# Reshaping a nanobody interface with a Hydrogenophilus NTP binding protein

The target is an NTP binding protein from Hydrogenophilus, possibly a single domain of it.

Target sequence: MADRGVIALSGVVTVYTAHEWVDRYPAGAASITVDASGVRACDSALIALLLAWRRRANRDGATITVRNLPESAVALANIYGVASLVS

Starting nanobody, numbered sequentially along the chain: QVQLVESGGGLVQAGGSLRLSCAASGFTDRILSVWWYRQAPGKEREWVAAIFDVVDITWYADSVKGRFTISRDNAKNTVYLQMNSLKPEDTAVYYCNVDTVDSSGKLTEYWGQGTQVTVSA

Backbone model:
Amino acid sequence: MADRGVIALSGVVTVYTAHEWVDRYPAGAASITVDASGVRACDSALIALLLAWRRRANRDGATITVRNLPESAVALANIYGVASLVS
Amino acid sequence: QVQLVESGGGLVQAGGSLRLSCAASGFTDRILSVWWYRQAPGKEREWVAAIFDVVDITWYADSVKGRFTISRDNAKNTVYLQMNSLKPEDTAVYYCNVDTVDSSGKLTEYWGQGTQVTVSA
Repeated sequence: MADRGVIALSGVVTVYTAHEWVDRYPAGAASITVDASGVRACDSALIALLLAWRRRANRDGATITVRNLPESAVALANIYGVASLVS
Repeated sequence: QVQLVESGGGLVQAGGSLRLSCAASGFTDRILSVWWYRQAPGKEREWVAAIFDVVDITWYADSVKGRFTISRDNAKNTVYLQMNSLKPEDTAVYYCNVDTVDSSGKLTEYWGQGTQVTVSA
């Protein structure tokens, strides 16, 4: 199924590590799921990462859905006014 | 109308420095992030630095980390890329890219025309 992609986030996704994920995007997929269930710790850089992937999906005409986002990340997204862009 | 104007490119010897500017005007939607990309002849366009205004985060590609610095002057609506310790492999056209969101959640990207950077051995 070349039209589907999954990004399984894991570990520590913070200002020090999030940039390493940017290029782990399934290029060419029409439908992408980001599964955040493996994230052990995060900060606002996780929000930046999700925004970067959403703009890339928009550029490519792909759909992107985020699952299992940590409650702290949801809170940050609401504070920054971007919750609809990361859910 | 939205305009992005890049400047500061040129010819420099290896080890030298350049400062690129991206002057933005006419934006009415919320800016989410500003990126610098580069494209060398025969290669795909690649990002090198980003600043996420909304969450105050900066990112760098591994190939430029420690040598390039992205920054912003809000008073001038200008984003900079300070490029130090330049190498011949940094030779490329450098592009400014701005990502915005409107009140309905629609995302739009804007690209500059590019500015040439050439690093001689």

Everything said here about structures and binding comes from computational prediction, not measurement.

## CDR3 and CDR2 against the target's helices

The first variant carries L107Y in the nanobody's CDR3 and is predicted to diminish binding greatly. Leucine rests against target R54 and N58, while tyrosine also reaches target R55 and L85. The added contacts do not pay off, perhaps because the ring is too bulky for this spot. The starting design remains the incumbent, the best so far and the base for the next variant.

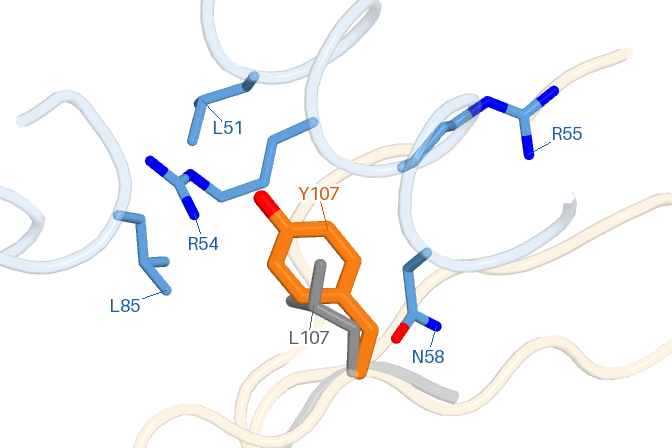
L107Y near target R54, R55, N58 and L85, with the old side chain gray, the new one orange and target residues blue. Each close-up shows one of several predicted models, with close polar atoms joined by dashes; the description keeps to bonds found in a majority of the models.

F52I, in CDR2, is predicted to boost binding and becomes the incumbent. Phenylalanine covers target A48 and A52, whereas isoleucine meets only A48. Elsewhere, binder V55 gains target S44 and binder L107 gains target L85, while binder I57 loses target A48. The smaller hydrophobic side chain may relieve crowding against the helix.

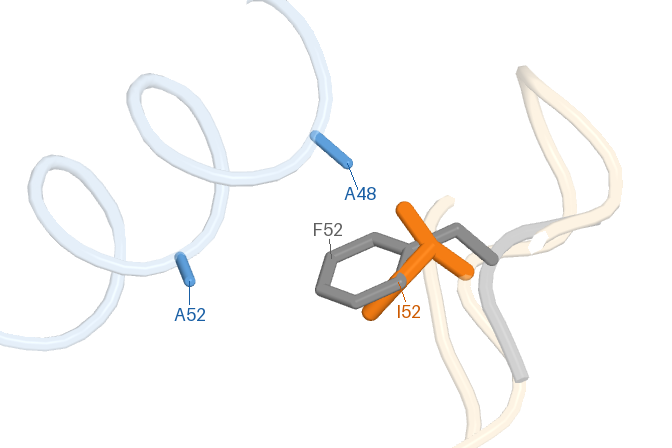
F52I beside target A48 and A52.

With L32R/N97G/L107F, predicted affinity is far lower. In the incumbent, both leucines touch target L85, and binder N97 hydrogen-bonds to target R55. The variant cannot be placed reliably on the target, so its contacts are unknown and no single substitution can be blamed.

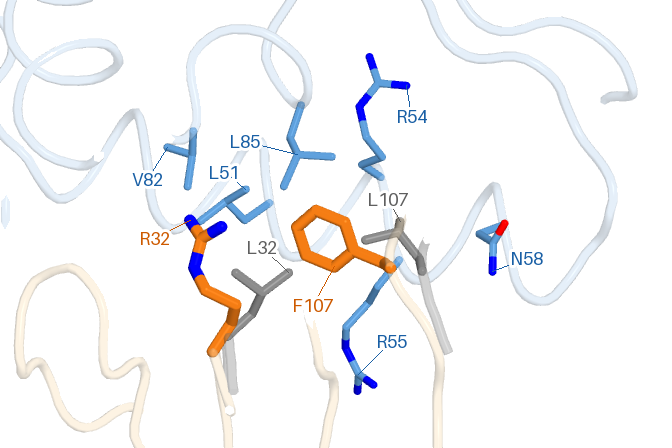
L107F and L32R laid onto the earlier design's pose, near target R54, N58 and L85.

W59F, in CDR2, is predicted to be tolerated, leaving the incumbent in place. Either ring lies against target H19, V22, A48 and L49, and phenylalanine trades target A52 for A18. In this background, the smaller aromatic seems to cover the largely nonpolar patch about equally well.

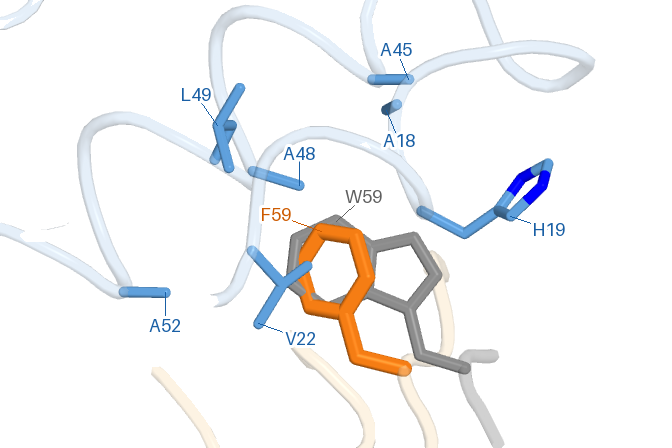
W59F among target A18, H19, V22, A48, L49 and A52.

V54E/V55F/L107D is predicted to be highly damaging. Binder position 54 gives up target L51 and only grazes Y80, while the ring at binder position 55 loses target I47 and A48. Binder D107 forms a salt bridge with target R54 but leaves N58. The lost hydrophobic contacts plausibly outweigh the new charge pair, though the substitutions cannot be judged separately.

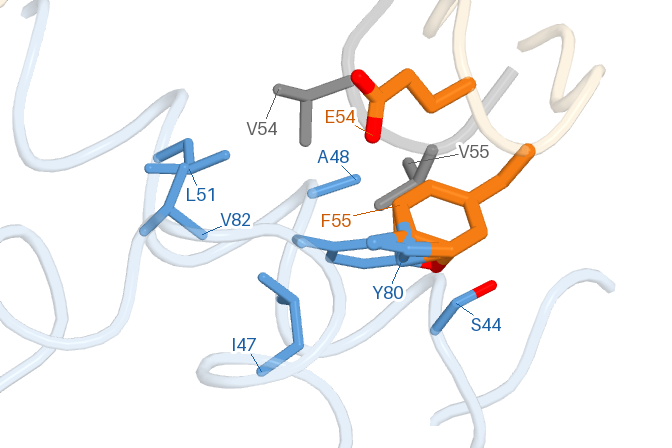
V55F and V54E with target S44, I47, A48, L51 and Y80.

L107R is predicted to diminish binding sharply. Arginine hydrogen-bonds to the backbone of target L51 and lies along target R55 and L85, but abandons leucine's contacts with R54 and N58. As with tyrosine, size may be the trouble, here compounded by a positive charge among the target's arginines.

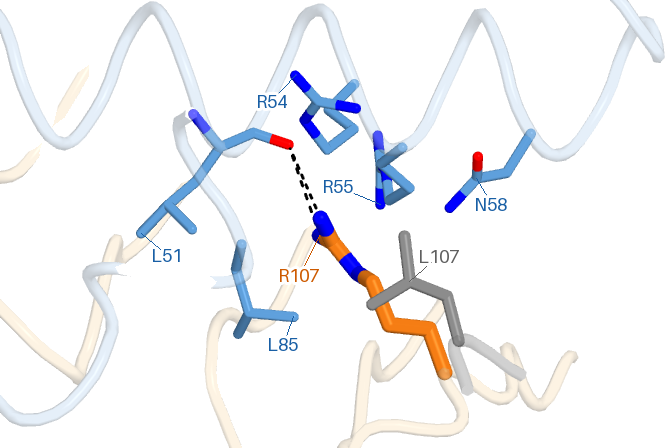
L107R with target L51, R54, R55, N58 and L85.

## The CDR2 aromatics and the contacts with target R55

Predicted affinity is higher for I52F/W59F/V101A, which becomes the incumbent. The restored binder F52 extends from target A48 to L51 and A52, and binder F59 again exchanges target A52 for A18. In CDR3, alanine keeps only a trace of valine's contact with target L85. F52 may fit better beside a smaller ring at 59, but the share due to V101A is unknown.

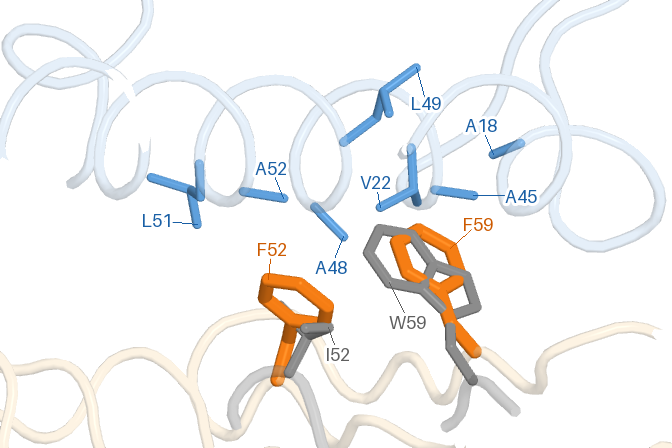
W59F and I52F against target A18, V22, A48, L49, L51 and A52.

V54L/V55I/F59W is predicted to be very damaging. Binder position 54 stays at the fringe of target Y80 and V82, and binder I55 adds target S44. Tryptophan gains target A52 but loses A18 and H19, while binder F52 loses target L51 and A52, suggesting that the two rings compete for room.

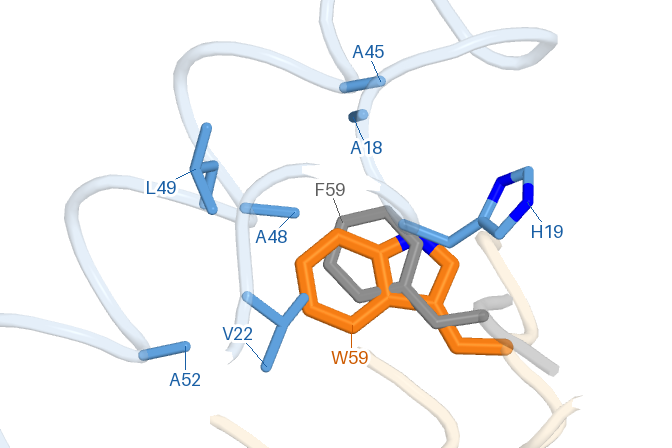
F59W with target A18, H19, V22, A48, L49 and A52.

The related V54I/V55I/F59W also has far lower predicted affinity. Binder positions 54 and 55 behave much as in the previous variant, and this time tryptophan keeps target A18 and H19. Binder F52 still loses target L51 and A52, a shared change that fits the idea of crowding.

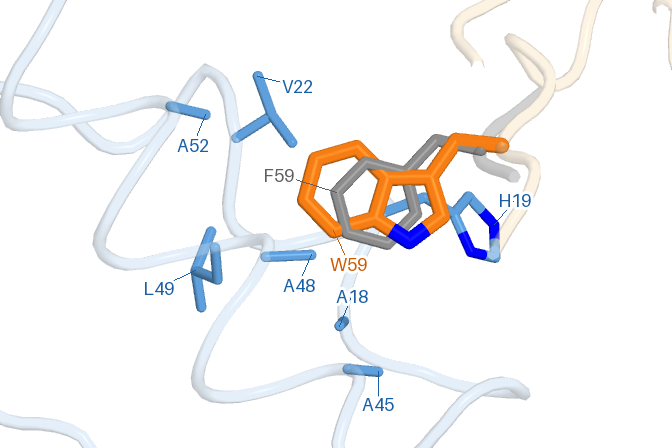
F59W in this variant, near target A18, H19, V22 and A52.

N97Q, in CDR3, leaves predicted affinity about level and is not kept. The longer amide preserves the hydrogen bond to target R55, whose salt bridge shifts from binder E109 to binder D99. The polar network appears to rearrange without net gain.

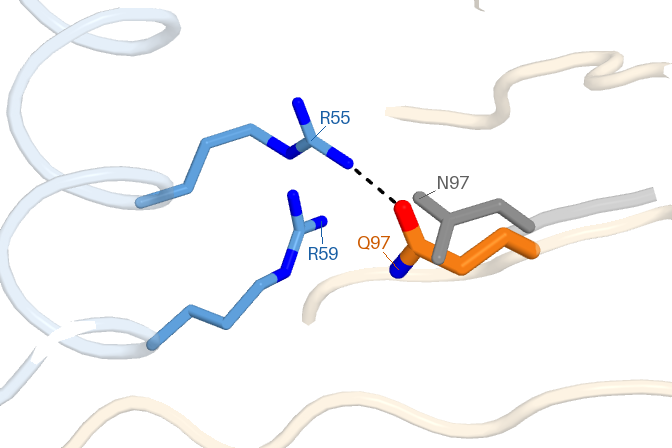
N97Q beside target R55 and R59.

L32I/F52W/E109L is predicted to diminish binding severely. No dependable model of the complex emerges, so only the old contacts offer clues. The variant removes the charge that pairs binder E109 with target R55 and R59, enlarges the ring facing target A48, L51 and A52, and reshapes the side chain touching target L85. Any of these could contribute.

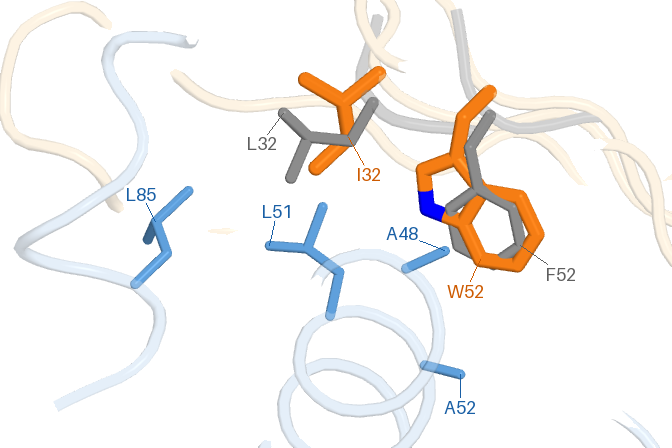
F52W and L32I laid onto the earlier design's pose, with target A48, L51, A52 and L85.

On its own, F59W is predicted to be highly damaging. Tryptophan retains all of phenylalanine's partners and adds target A52, yet binder F52 loses target L51. This substitution could therefore account for much of the loss in both combinations that contain it. Since the two rings are interchangeable when the binder has I52, the likely lesson is that tryptophan suits position 59 poorly when F52 is present.

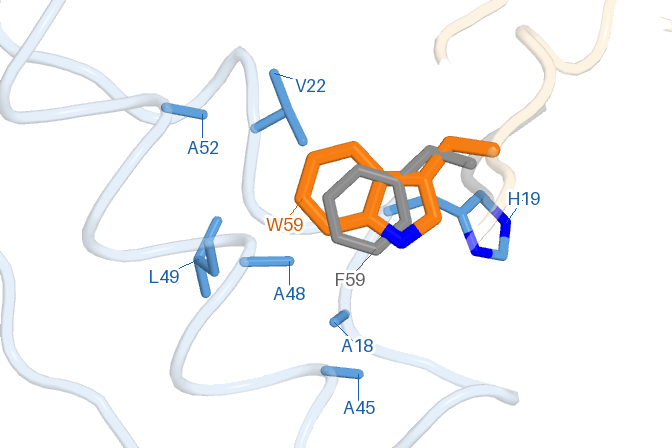
F59W alone, among target V22, A48, L49 and A52.

For V55R/F59M/D99Q, predicted affinity is much lower, and how the variant would sit on the target is uncertain. It puts a charge where valine meets target I47, A48 and Y80, removes the ring over target V22 and L49, and neutralizes an acid beside target R55. Their separate costs are unknown.

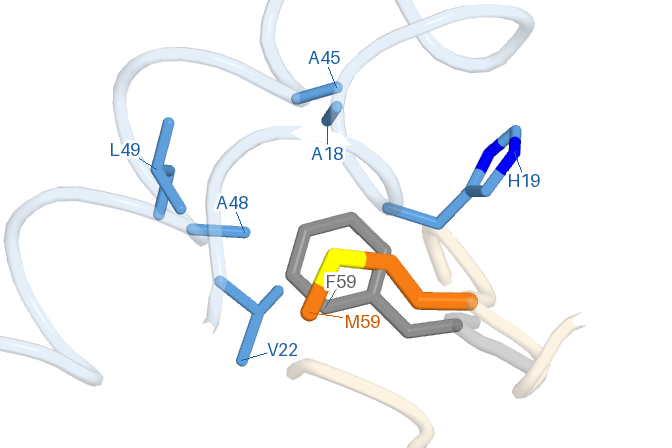
F59M with target A18, H19, V22, A48 and L49.

## Loop positions in and around the contact surface

D53P, in CDR2, is predicted to be advantageous and joins the incumbent. Neither aspartate nor proline makes lasting contact with the target, so contacts do not explain the gain. Proline restricts the backbone and may favor a loop shape that presents the neighboring hydrophobic residues well.

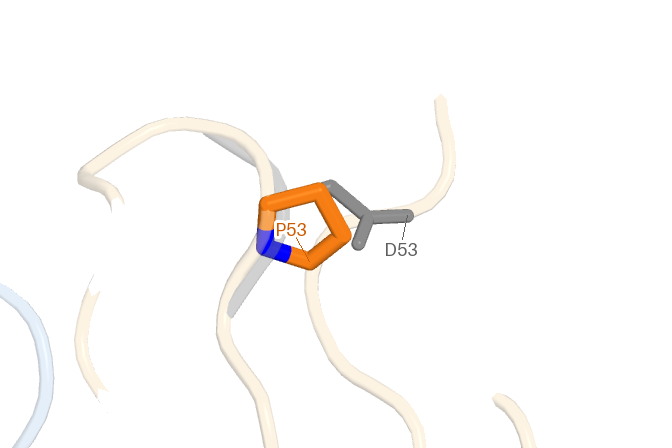
D53P, with no target residue close enough to be drawn.

R30Q, in CDR1, is predicted to be tolerated but is not adopted. Arginine hydrogen-bonds to the backbone of target G81, whereas glutamine finds no consistent partner. That bond apparently adds little, as is common where water can supply a replacement.

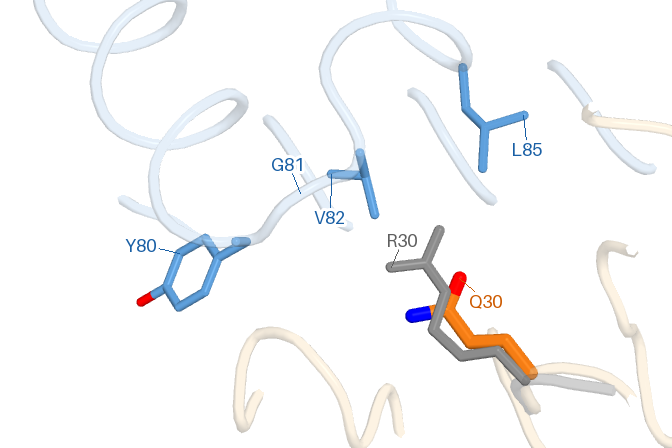
R30Q near target Y80, G81, V82 and L85.

Predicted affinity is essentially unchanged by L107S, so the incumbent stands. Leucine leans on target R54 and N58, with a backbone hydrogen bond to N58. Serine hydrogen-bonds to both, and the backbone of binder G105 gains a bond to target R54. A small polar residue seems able to make up for the lost nonpolar surface.

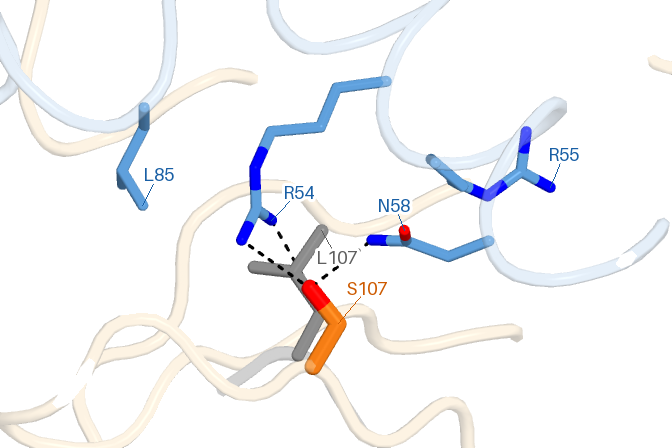
L107S with target R54, R55, N58 and L85.

## The CDR2 face and neighboring CDR1

F59Y is predicted to diminish binding. Tyrosine keeps the ring's contacts and adds hydrogen bonds to the backbone of target A45 and L49, while binder I57 loses target V15. Burying a hydroxyl against a helix whose backbone is already hydrogen-bonded may cost more than it returns.

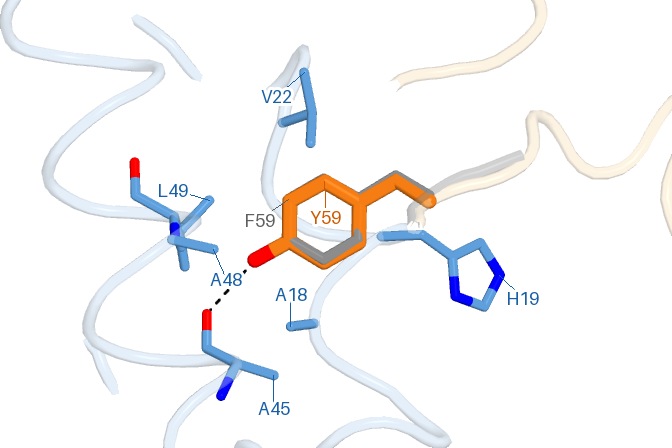
F59Y among target A18, H19, V22, A45, A48 and L49.

With V55N, predicted affinity is lower. Asparagine keeps target Y80 and hydrogen-bonds to target S44, but loses valine's contacts with target I47 and A48. The bond from binder D62 to target H19 also disappears. This mostly nonpolar site appears to suit valine better than an amide.

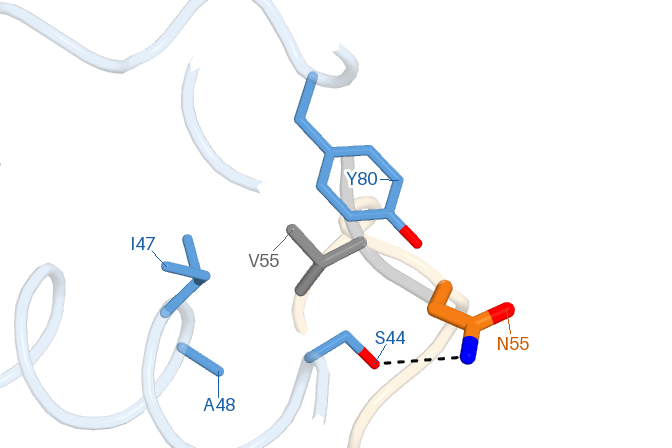
V55N beside target S44, I47, A48 and Y80.

S33T, in CDR1, is predicted to be neutral and is not carried forward. Both residues only brush target R55. Small shifts elsewhere seem to balance out: binder L32 gains target L51 and binder D99 forms a salt bridge with target R55, while binder I57 loses target V15.

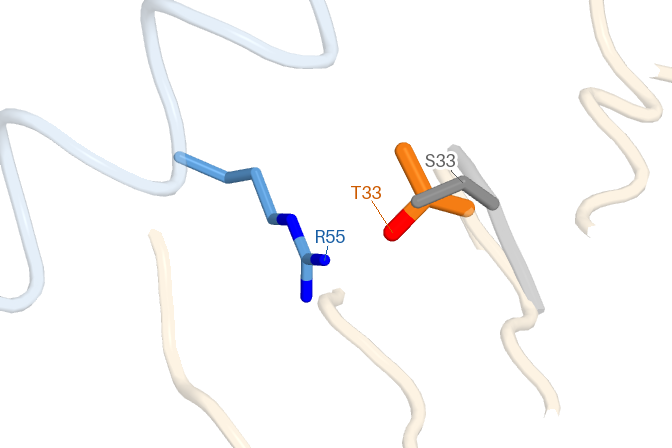
S33T near target R55.

## The interface as a whole

The best design overall carries D53P/W59F/V101A, with position 52 back at its original phenylalanine. Its predicted affinity is far higher than that of the starting nanobody, and its interface is modelled with confidence.

Final sequence: QVQLVESGGGLVQAGGSLRLSCAASGFTDRILSVWWYRQAPGKEREWVAAIFPVVDITFYADSVKGRFTISRDNAKNTVYLQMNSLKPEDTAVYYCNVDTADSSGKLTEYWGQGTQVTVSA

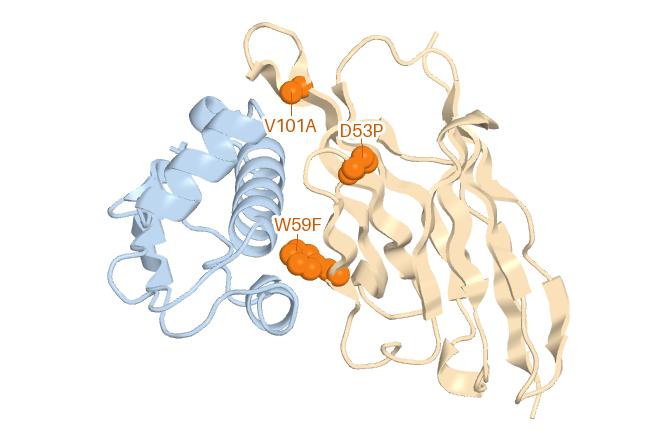
The final complex, with the target pale blue, the binder pale orange and side chains that differ from the start as orange spheres.

The predictions favor a hydrophobic CDR2 with side chains sized to fit together over the target helix around A48. Binder F52 covers target A48, L51 and A52, and binder F59 spans target A18, H19, V22, A48 and L49. Aliphatic residues at binder positions 54, 55 and 57 complete this face, and proline is favored at 53 despite making no steady contact.

Around that core, the modelled complex meets target R55 and R59 with hydrogen-bonding and acidic partners, namely binder Y37, N97 and E109, while binder W35 and W47 cover target V22. Their individual importance is not established, although glutamine can stand in at 97. Binder position 107 accepts leucine or serine, and positions 30 and 33 tolerate the polar replacements tried.

The predictions argue against tyrosine or arginine at binder position 107, a polar residue such as asparagine at 55, and tyrosine or tryptophan at 59 alongside F52. Overall, they favor a close, uncrowded nonpolar fit over extra bulk or extra hydrogen bonds.